A tryptophan on a short strand, with a helix alongside, is the landmark of this site on a putative transcriptional regulator from Gammaproteobacteria. The binder is a nanobody, numbered sequentially along its chain. All structures and binding effects here are model predictions, not experimental measurements.

Target sequence: MKARIGIMSEQLIRIRLLAVAQGKYKPQENEPKIWYTSINAISQILRPENIELLRLMDSERPESLTKLSELTGRAKSNLSNTLKVLSEKGFVRLEQGNGKSLKPVALYTDFEIITDSELEHYLLQISIEQSAA

Starting nanobody: QVQLVETGGGLVQAGGSLRLSCAASGSIFSIALMGWFRQAPGKEREFVATIETRGPPTYYADSVKGRFTISRDNGKNMVYLQMHSLKPEDTAIYYCAAFSMERDEGILYQEYWGQGTQVTVSS

A model of the two together, with the target as the first chain:
């Protein structure tokens, strides 16, 4: 499963959201549905070890954190912290597993990072027109 | 992750009313905006109404102003679209959408869409 992640300044992300809220911008179906303010911001989440973890979870489909700990050789407390961050950022889902343990599920294994100068220019123009009016 | 489930669609005579409901579940704390969009056969998805989660602002497409009302239940993560004076032109699949924003340095924006509910207005 591939994530398409857009990079735009916070200002432009907020302009886009307001334009959607006012019906002035229609999100395109193929447009990224996830946006970060910089490549550096996303790189702190999508480190090689986290990408490897996501791919392992997708291939092995562990039923619990205990099983994932066995597969990776990592302490459960360390994995729990990492999975919490990845879940908060939308890369992992924690499901109710058998026997009340939580099953970690990878949502993405592949990533596409996108900048879109045409969209950025369009959003700036919308902002300028609203201010001039 | 956020999941959205729409209910309340159906068949109604022109001039009638329907109330659509959208339940949001999951990681709902960061939802900044929710709303309704619709898609008629052979047409692109279009904006209907949105409501901000932290304020009173609501927004409507010109074609539905005065006939549709968007509202939310603060405690239940529910958004409603009350539709009155329905017209055959309102026939479409209605989608609930939620838009989240995280307030950290790396600001994370995500869009979530429901499966849609059919509204058919017969003449």
């Amino acid at each position: 499963m591939k994530a398409r992640i857009g990079i735009m300044s916070e200002q432009l992300i907020r302009i886009r959201l307001l334009a959607v809220a006012q019906g002035k911008y229609k999100p395109q179906e193929n447009e990224p549905k996830i946006w970060y303010t910089s490549i550096n911001a996303i790189s702190q989440i999508l480190r090689p070890e986290n990408i490897e973890l996501l791919r392992l979870m997708d291939s092995e489909r562990p039923e619990s954190l205990t099983k994932l700990s066995e597969l990776t050789g990592r302490a459960k407390s360390n994995l729990s912290n990492t999975l919490k961050v990845l879940s908060e950022k939308g890369f992992v889902r924690l499901e109710q597993g058998n026997g009340k343990s939580l099953k970690p599920v990878a949502l993405y294994t592949d990533f596409e990072i996108i900048t879109d100068s045409e969209l950025e220019h369009y959003l700036l123009q919308i902002s300028i027109e609203q201010s001039a009016a | 992750q956020v999941q959205l489930v729409e209910t309340g669609g159906g068949l109604v005579q022109a001039g009638g009313s329907l109330r659509l409901s959208c339940a949001a579940s999951g990681s709902i704390f960061s939802i900044a905006l929710m709303g309704w969009f619709r898609q008629a056969p052979g047409k692109e998805r279009e904006f209907v109404a949105t409501i901000e989660t932290r304020g009173p602002p609501t927004y409507y497409a010109d074609s539905v102003k005065g006939r549709f009302t968007i509202s939310r239940d603060n405690g239940k993560n529910m958004v409603y679209l009350q539709m009155h004076s329905l017209k055959p032109e309102d026939t479409a699949i209605y989608y609930c959408a939620a838009f989240s924003m995280e307030r950290d340095e790396g600001i994370l924006y995500q869009e979530y869409w429901g499966q849609g509910t059919q509204v058919t207005v017969s003449s």

The nanobody's CDR3 loop runs along the target strand bearing Trp35, while CDR1 and CDR2 meet the helix near target Ala21. Each round makes substitutions in the incumbent, the best design so far.

## Round 1: Two glutamates

Problem: Binder Glu102 grazes target Glu88. Binder Glu111 forms a salt bridge with target Arg16, and packs and pairs backbones with target Lys33. What does E102M + E111D do?

Solution: Computed binding goes down, and no reliable pose emerges. Aspartate may be too short to reach Arg16, though either substitution could be responsible.

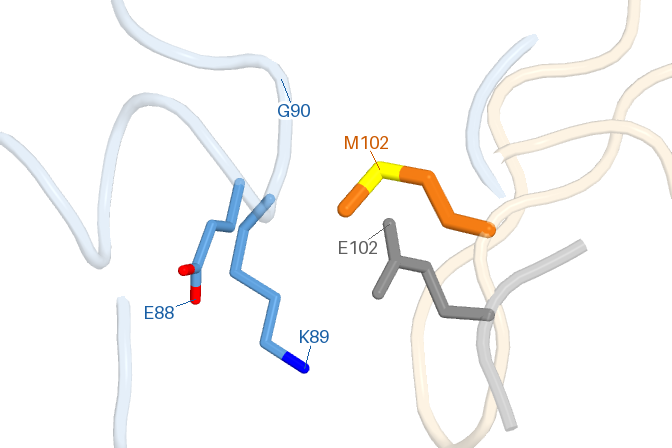
E102M near target Glu88 and Lys89, with the old side chain gray, the new one orange and target residues blue. The close-ups each come from a single predicted structure, whose polar contacts are dashed; some don't hold up in repeat predictions, and the text doesn't count them.

## Round 2: Moving a ring

Problem: Binder Phe99 packs against target Leu17 and Val20, and binder Leu108 against target Tyr36 and Lys89. How does F99M + L108F fare?

Solution: It underperforms in silico, with no dependable placement. Both positions stay hydrophobic, so shape probably matters at one or both.

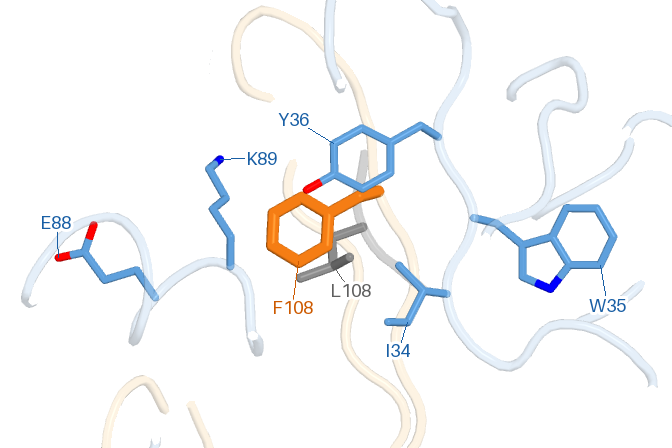
L108F beside target Tyr36 and Lys89.

## Round 3: Threonine and arginine

Problem: Binder Thr50 rests on target Ala21 and hydrogen-bonds to its backbone. Binder Arg103 sits near the like-charged target Arg14. What follows from T50Y + R103K?

Solution: Predicted affinity decreases sharply, and the pose is uncertain. Lysine preserves the charge, making the bulky tyrosine the likelier cause.

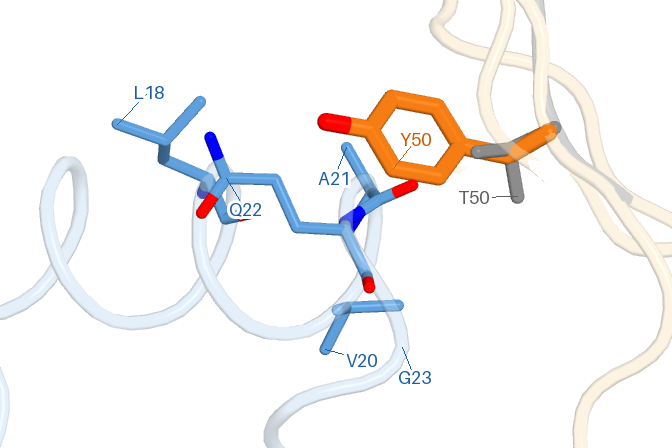
T50Y near target Ala21, overlaid on the incumbent's pose.

## Round 4: Aspartate and tyrosine

Problem: Binder Asp104 forms a salt bridge with target Lys89. Binder Tyr109 packs on target Ile13 and Trp35, hydrogen-bonds to Arg16 and pairs backbones with Trp35. What is the effect of D104G + Y109L?

Solution: The predicted effect is negative. Leu109 keeps the packing but loses the hydrogen bonds, and Gly104 makes no lasting contact. Binder Arg103 gains a salt bridge to target Glu10, and binder Leu108 reaches target Ile34, apparently too little to offset the lost polar contacts.

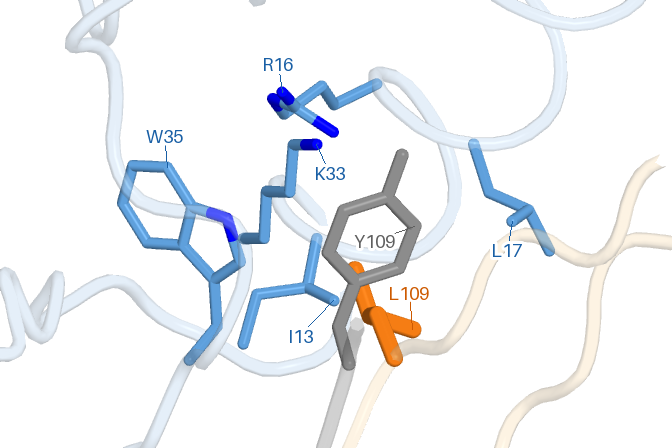
Y109L among target Ile13, Arg16 and Trp35.

## Round 5: An isomer

Problem: Binder Ile107 lies against target Glu10 and Thr37. Does I107L, which only moves a branch, matter?

Solution: The variant scores below the incumbent. Leucine touches the same residues, so the contacts do not explain the result.

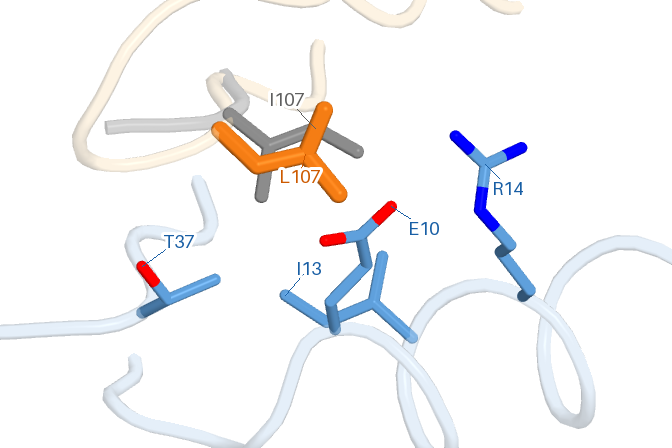
I107L between target Glu10 and Thr37.

## Round 6: Trading polarity

Problem: Binder Glu105 has no stable target contact, while binder Tyr109 engages target Ile13, Arg16 and Trp35. What happens with E105L + Y109N?

Solution: Computed binding goes down. The pose shifts, and both new residues only brush the target. Binder Leu33 trades target Ala21 for Leu18, while binder Phe47 and Phe99 lose target Gly23 and Val20, respectively. Losing the tyrosine ring may loosen the whole fit.

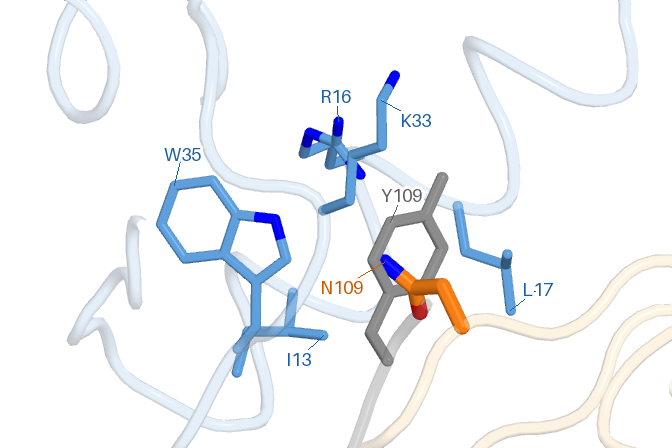
Y109N near target Arg16 and Trp35.

## Round 7: Charges in CDR3

Problem: Binder Gly106 skims target Tyr36, Thr37 and Ala41, and binder Tyr109 hydrogen-bonds to target Arg16. How does G106R + Y109D compare?

Solution: It underperforms badly in silico and yields no credible pose. Aspartate could complement Arg16 but cannot replace a ring's packing, and arginine may crowd the space glycine leaves.

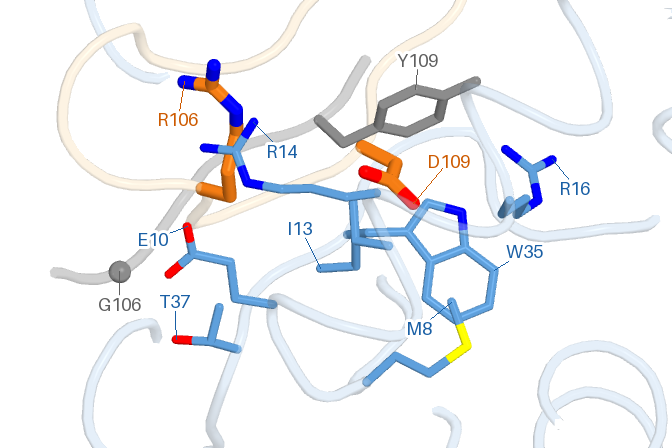
G106R + Y109D near target Ile13, Trp35 and Thr37, overlaid on the incumbent's pose.

## Round 8: The CDR2 tyrosine

Problem: Binder Tyr59 covers target Ala21 and Gln22. What does Y59L do?

Solution: Predicted affinity decreases, and the model cannot place the binder confidently. A flat ring probably covers this part of the helix better than a branched chain.

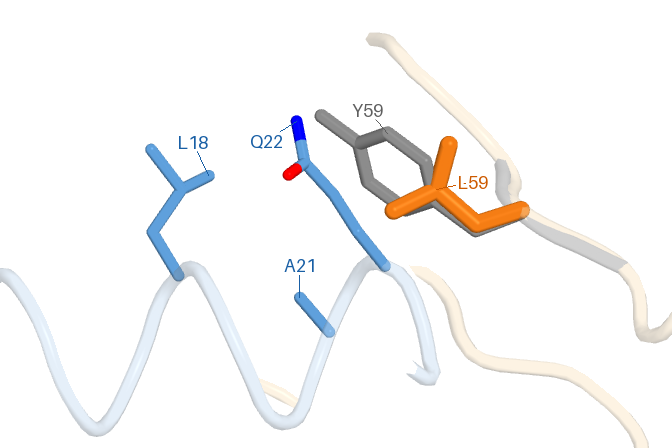
Y59L by target Ala21 and Gln22, overlaid on the incumbent's pose.

## Round 9: Position 50 alone

Problem: Binder Thr50 packs on and hydrogen-bonds to target Ala21. How does T50Y fare by itself?

Solution: Computed binding goes down steeply, without a settled pose. This substitution alone could account for round 3. Tyrosine likely cannot fit where threonine reaches the target backbone.

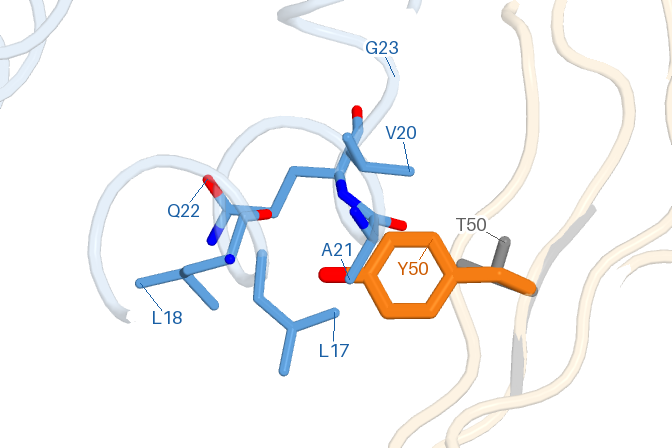
T50Y near target Val20 and Ala21, overlaid on the incumbent's pose.

## Round 10: Arginine at 107

Problem: Binder Ile107 touches target Thr37 and the acidic Glu10. What comes of I107R?

Solution: The predicted effect is negative, and the pose is unresolved. Since leucine also falls short, this spot may prefer isoleucine's beta-branched shape, which suits extended backbones.

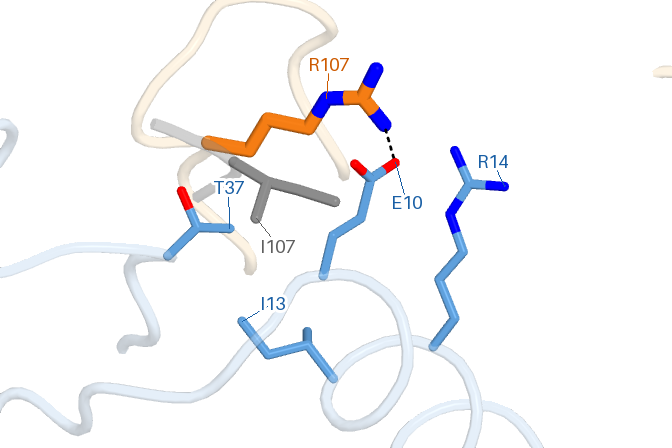
I107R near target Glu10 and Arg14.

## Round 11: Two tyrosines

Problem: Binder Tyr59 lies on target Ala21 and Gln22, and binder Tyr109 contacts target Ile13, Arg16 and Trp35. Where does Y59L + Y109F land?

Solution: It scores far below the incumbent, with no trustworthy pose. The drop exceeds that of Y59L alone, suggesting that Tyr109's hydroxyl matters, plausibly through the hydrogen bond to Arg16.

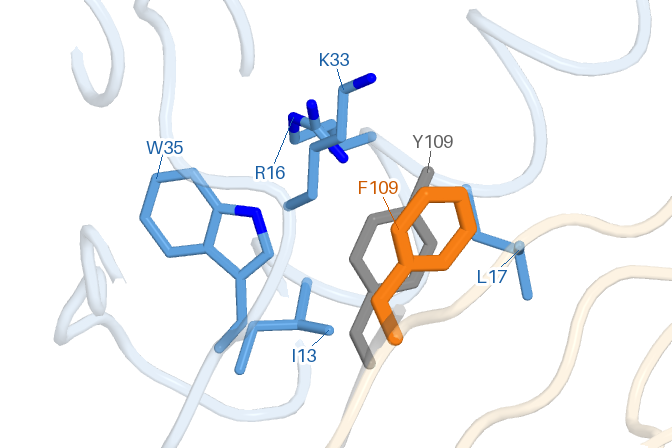
Y109F beside target Arg16 and Trp35.

## Round 12: Lysine at 110

Problem: Binder Gln110 lightly touches target Lys33, Lys89 and Gly90. What does Q110K do among these lysines?

Solution: Predicted affinity increases, and this variant becomes the incumbent. Lys110 packs on target Ile34 and hydrogen-bonds to the backbone of target Glu88. Binder Arg103 gains a salt bridge with target Glu10, and binder Trp113 packs on target Pro27 and Lys33. Lysine's long hydrocarbon stem and terminal amine probably suit a nonpolar surface with a carbonyl beyond it.

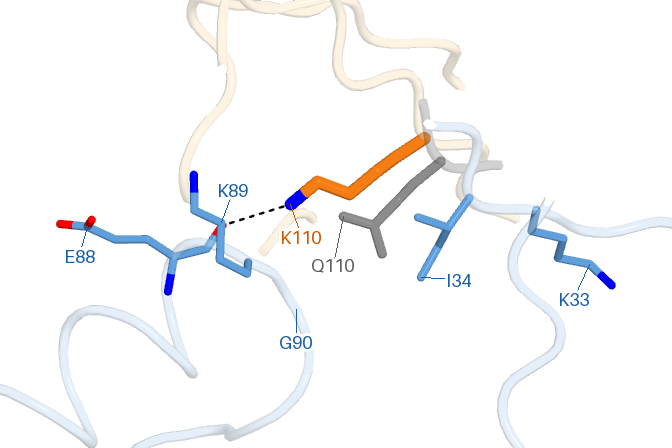
Q110K near target Ile34 and Glu88.

## Round 13: Two hydrophobic residues

Problem: In the new incumbent, binder Met101 packs on target Ile13, Arg14 and Leu17, and binder Leu108 on target Tyr36. What about M101L + L108V?

Solution: It outperforms in silico, so both substitutions are carried forward with Q110K. Leu101 keeps only Leu17, and Val108 stays on Tyr36. Binder Ile107 now reaches target Ile13, and Lys110 hydrogen-bonds to the backbone of target Lys89. More compact side chains may let the loop settle, though neither substitution can be credited separately.

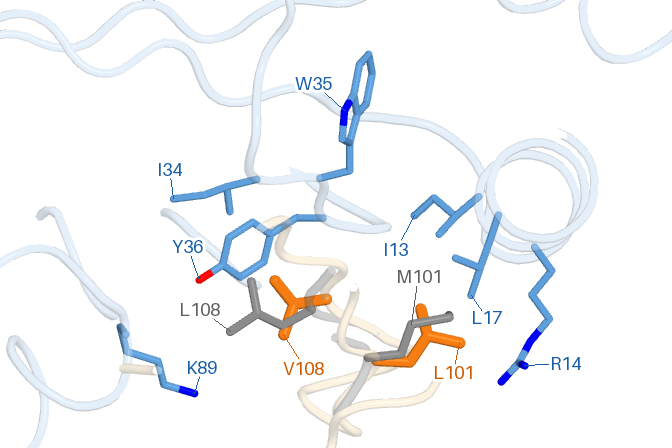
M101L + L108V near target Leu17 and Tyr36.

## Round 14: Valine at 99

Problem: Binder Phe99 sits against target Leu17 and Val20. How does F99V perform?

Solution: The predicted effect is strongly negative, and no convincing pose remains. Valine probably leaves this hydrophobic patch uncovered. A preference for the ring would also fit round 2.

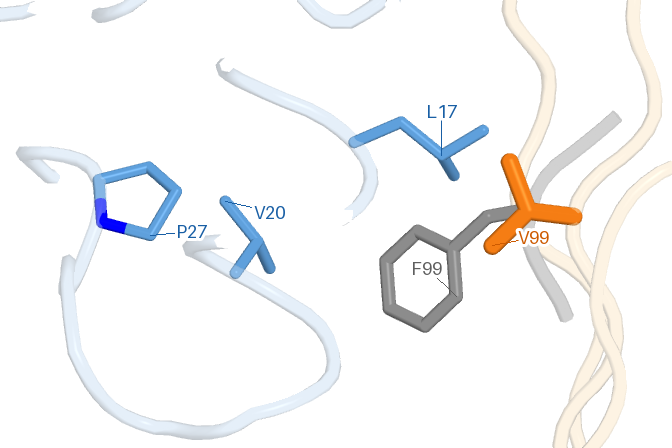
F99V facing target Leu17 and Val20.

## Round 15: Two aspartates

Problem: Binder Leu101 packs on target Leu17. Binder Glu111 bridges to target Arg16 and lies against Pro27 and Lys33. What is the result of L101D + E111D?

Solution: Computed binding goes down sharply, leaving the pose in doubt. A charge against Leu17 is likely costly, and the shorter acid at 111 may add to the penalty.

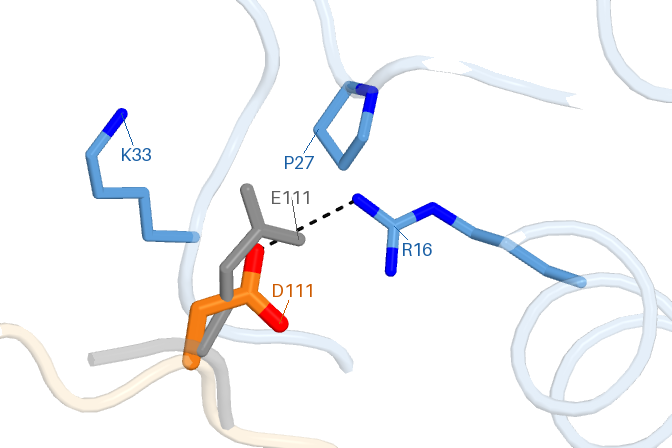
E111D near target Arg16, Pro27 and Lys33.

## Round 16: Isoleucine at 109

Problem: Binder Tyr109 packs on target Ile13 and Trp35 and hydrogen-bonds to Arg16 and the Trp35 backbone. What does Y109I do alone?

Solution: Predicted affinity decreases greatly. Ile109 packs on target Ile13 and Leu17 but loses Trp35 and Arg16. Hydrophobic contact alone appears insufficient here.

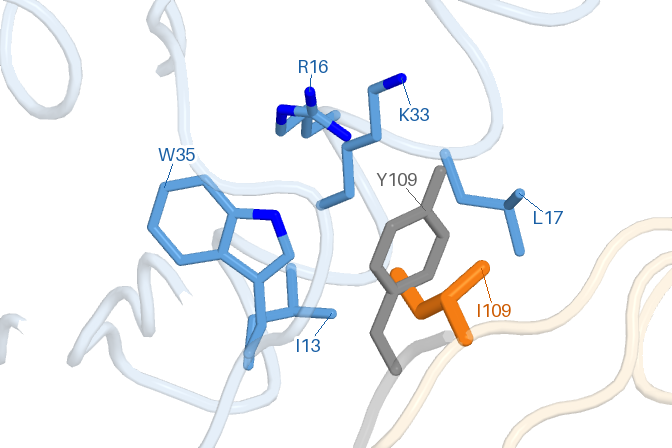
Y109I among target Ile13, Leu17 and Trp35.

## Round 17: Indole and amide

Problem: Binder Tyr109 and Glu111 both engage target Arg16, by hydrogen bond and salt bridge respectively. How does Y109W + E111Q compare?

Solution: It scores far below the incumbent and has no reliable pose. Tryptophan lacks the hydroxyl and glutamine the charge, so Arg16 plausibly loses both partners.

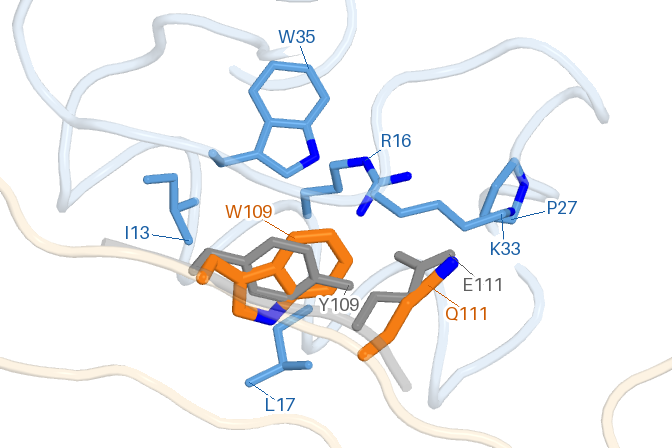
Y109W + E111Q around target Arg16 and Trp35.

## Round 18: Positions 105 and 111

Problem: Binder Glu105 now makes a backbone hydrogen bond to target Thr37, and binder Glu111 retains its salt bridge to target Arg16. What follows from E105Y + E111S?

Solution: The variant underperforms heavily in silico, with its placement uncertain. Serine cannot form the salt bridge, a likely cause, although the bulk of Tyr105 may contribute.

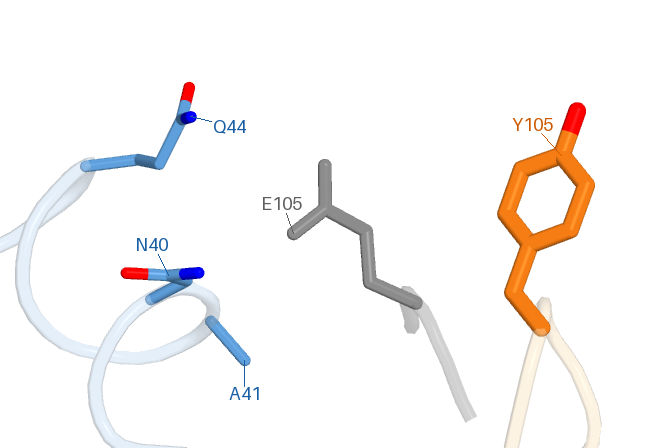
E105Y near target Asn40, Ala41 and Gln44, overlaid on the incumbent's pose.

## What the target wants

The best design carries M101L + L108V + Q110K. Its predicted binding is far better than the starting nanobody's, and the modelled interface is moderately confident.

Final nanobody: QVQLVETGGGLVQAGGSLRLSCAASGSIFSIALMGWFRQAPGKEREFVATIETRGPPTYYADSVKGRFTISRDNGKNMVYLQMHSLKPEDTAIYYCAAFSLERDEGIVYKEYWGQGTQVTVSS

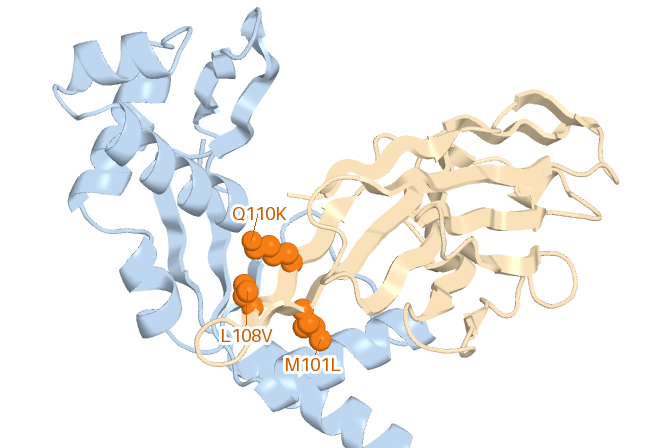
The final complex, with the target pale blue, the binder pale orange and the changed side chains as orange spheres.

The predictions favor a CDR3 that pairs backbones with target Lys33, Trp35 and Thr37. Binder Tyr109 is central, offering a ring to target Ile13 and Trp35 and a hydrogen bond to Arg16. Binder Glu111 supplies a long acid to the same arginine, although it is never changed alone. Binder Lys110 spans target Ile34 to reach the backbone near Lys89.

Along the target helix, the model prefers aromatic binder residues at 99 and 59, and the small, hydrogen-bonding Thr50 against target Ala21. It favors isoleucine at binder position 107, and the compact hydrophobic pair Leu101 and Val108 against target Leu17 and Tyr36.

The predictions argue against bulk at binder position 50, giving up the rings at 59 and 99, or replacing Tyr109. More tentatively, they discourage charge at 101 and any shortening or neutralizing of Glu111.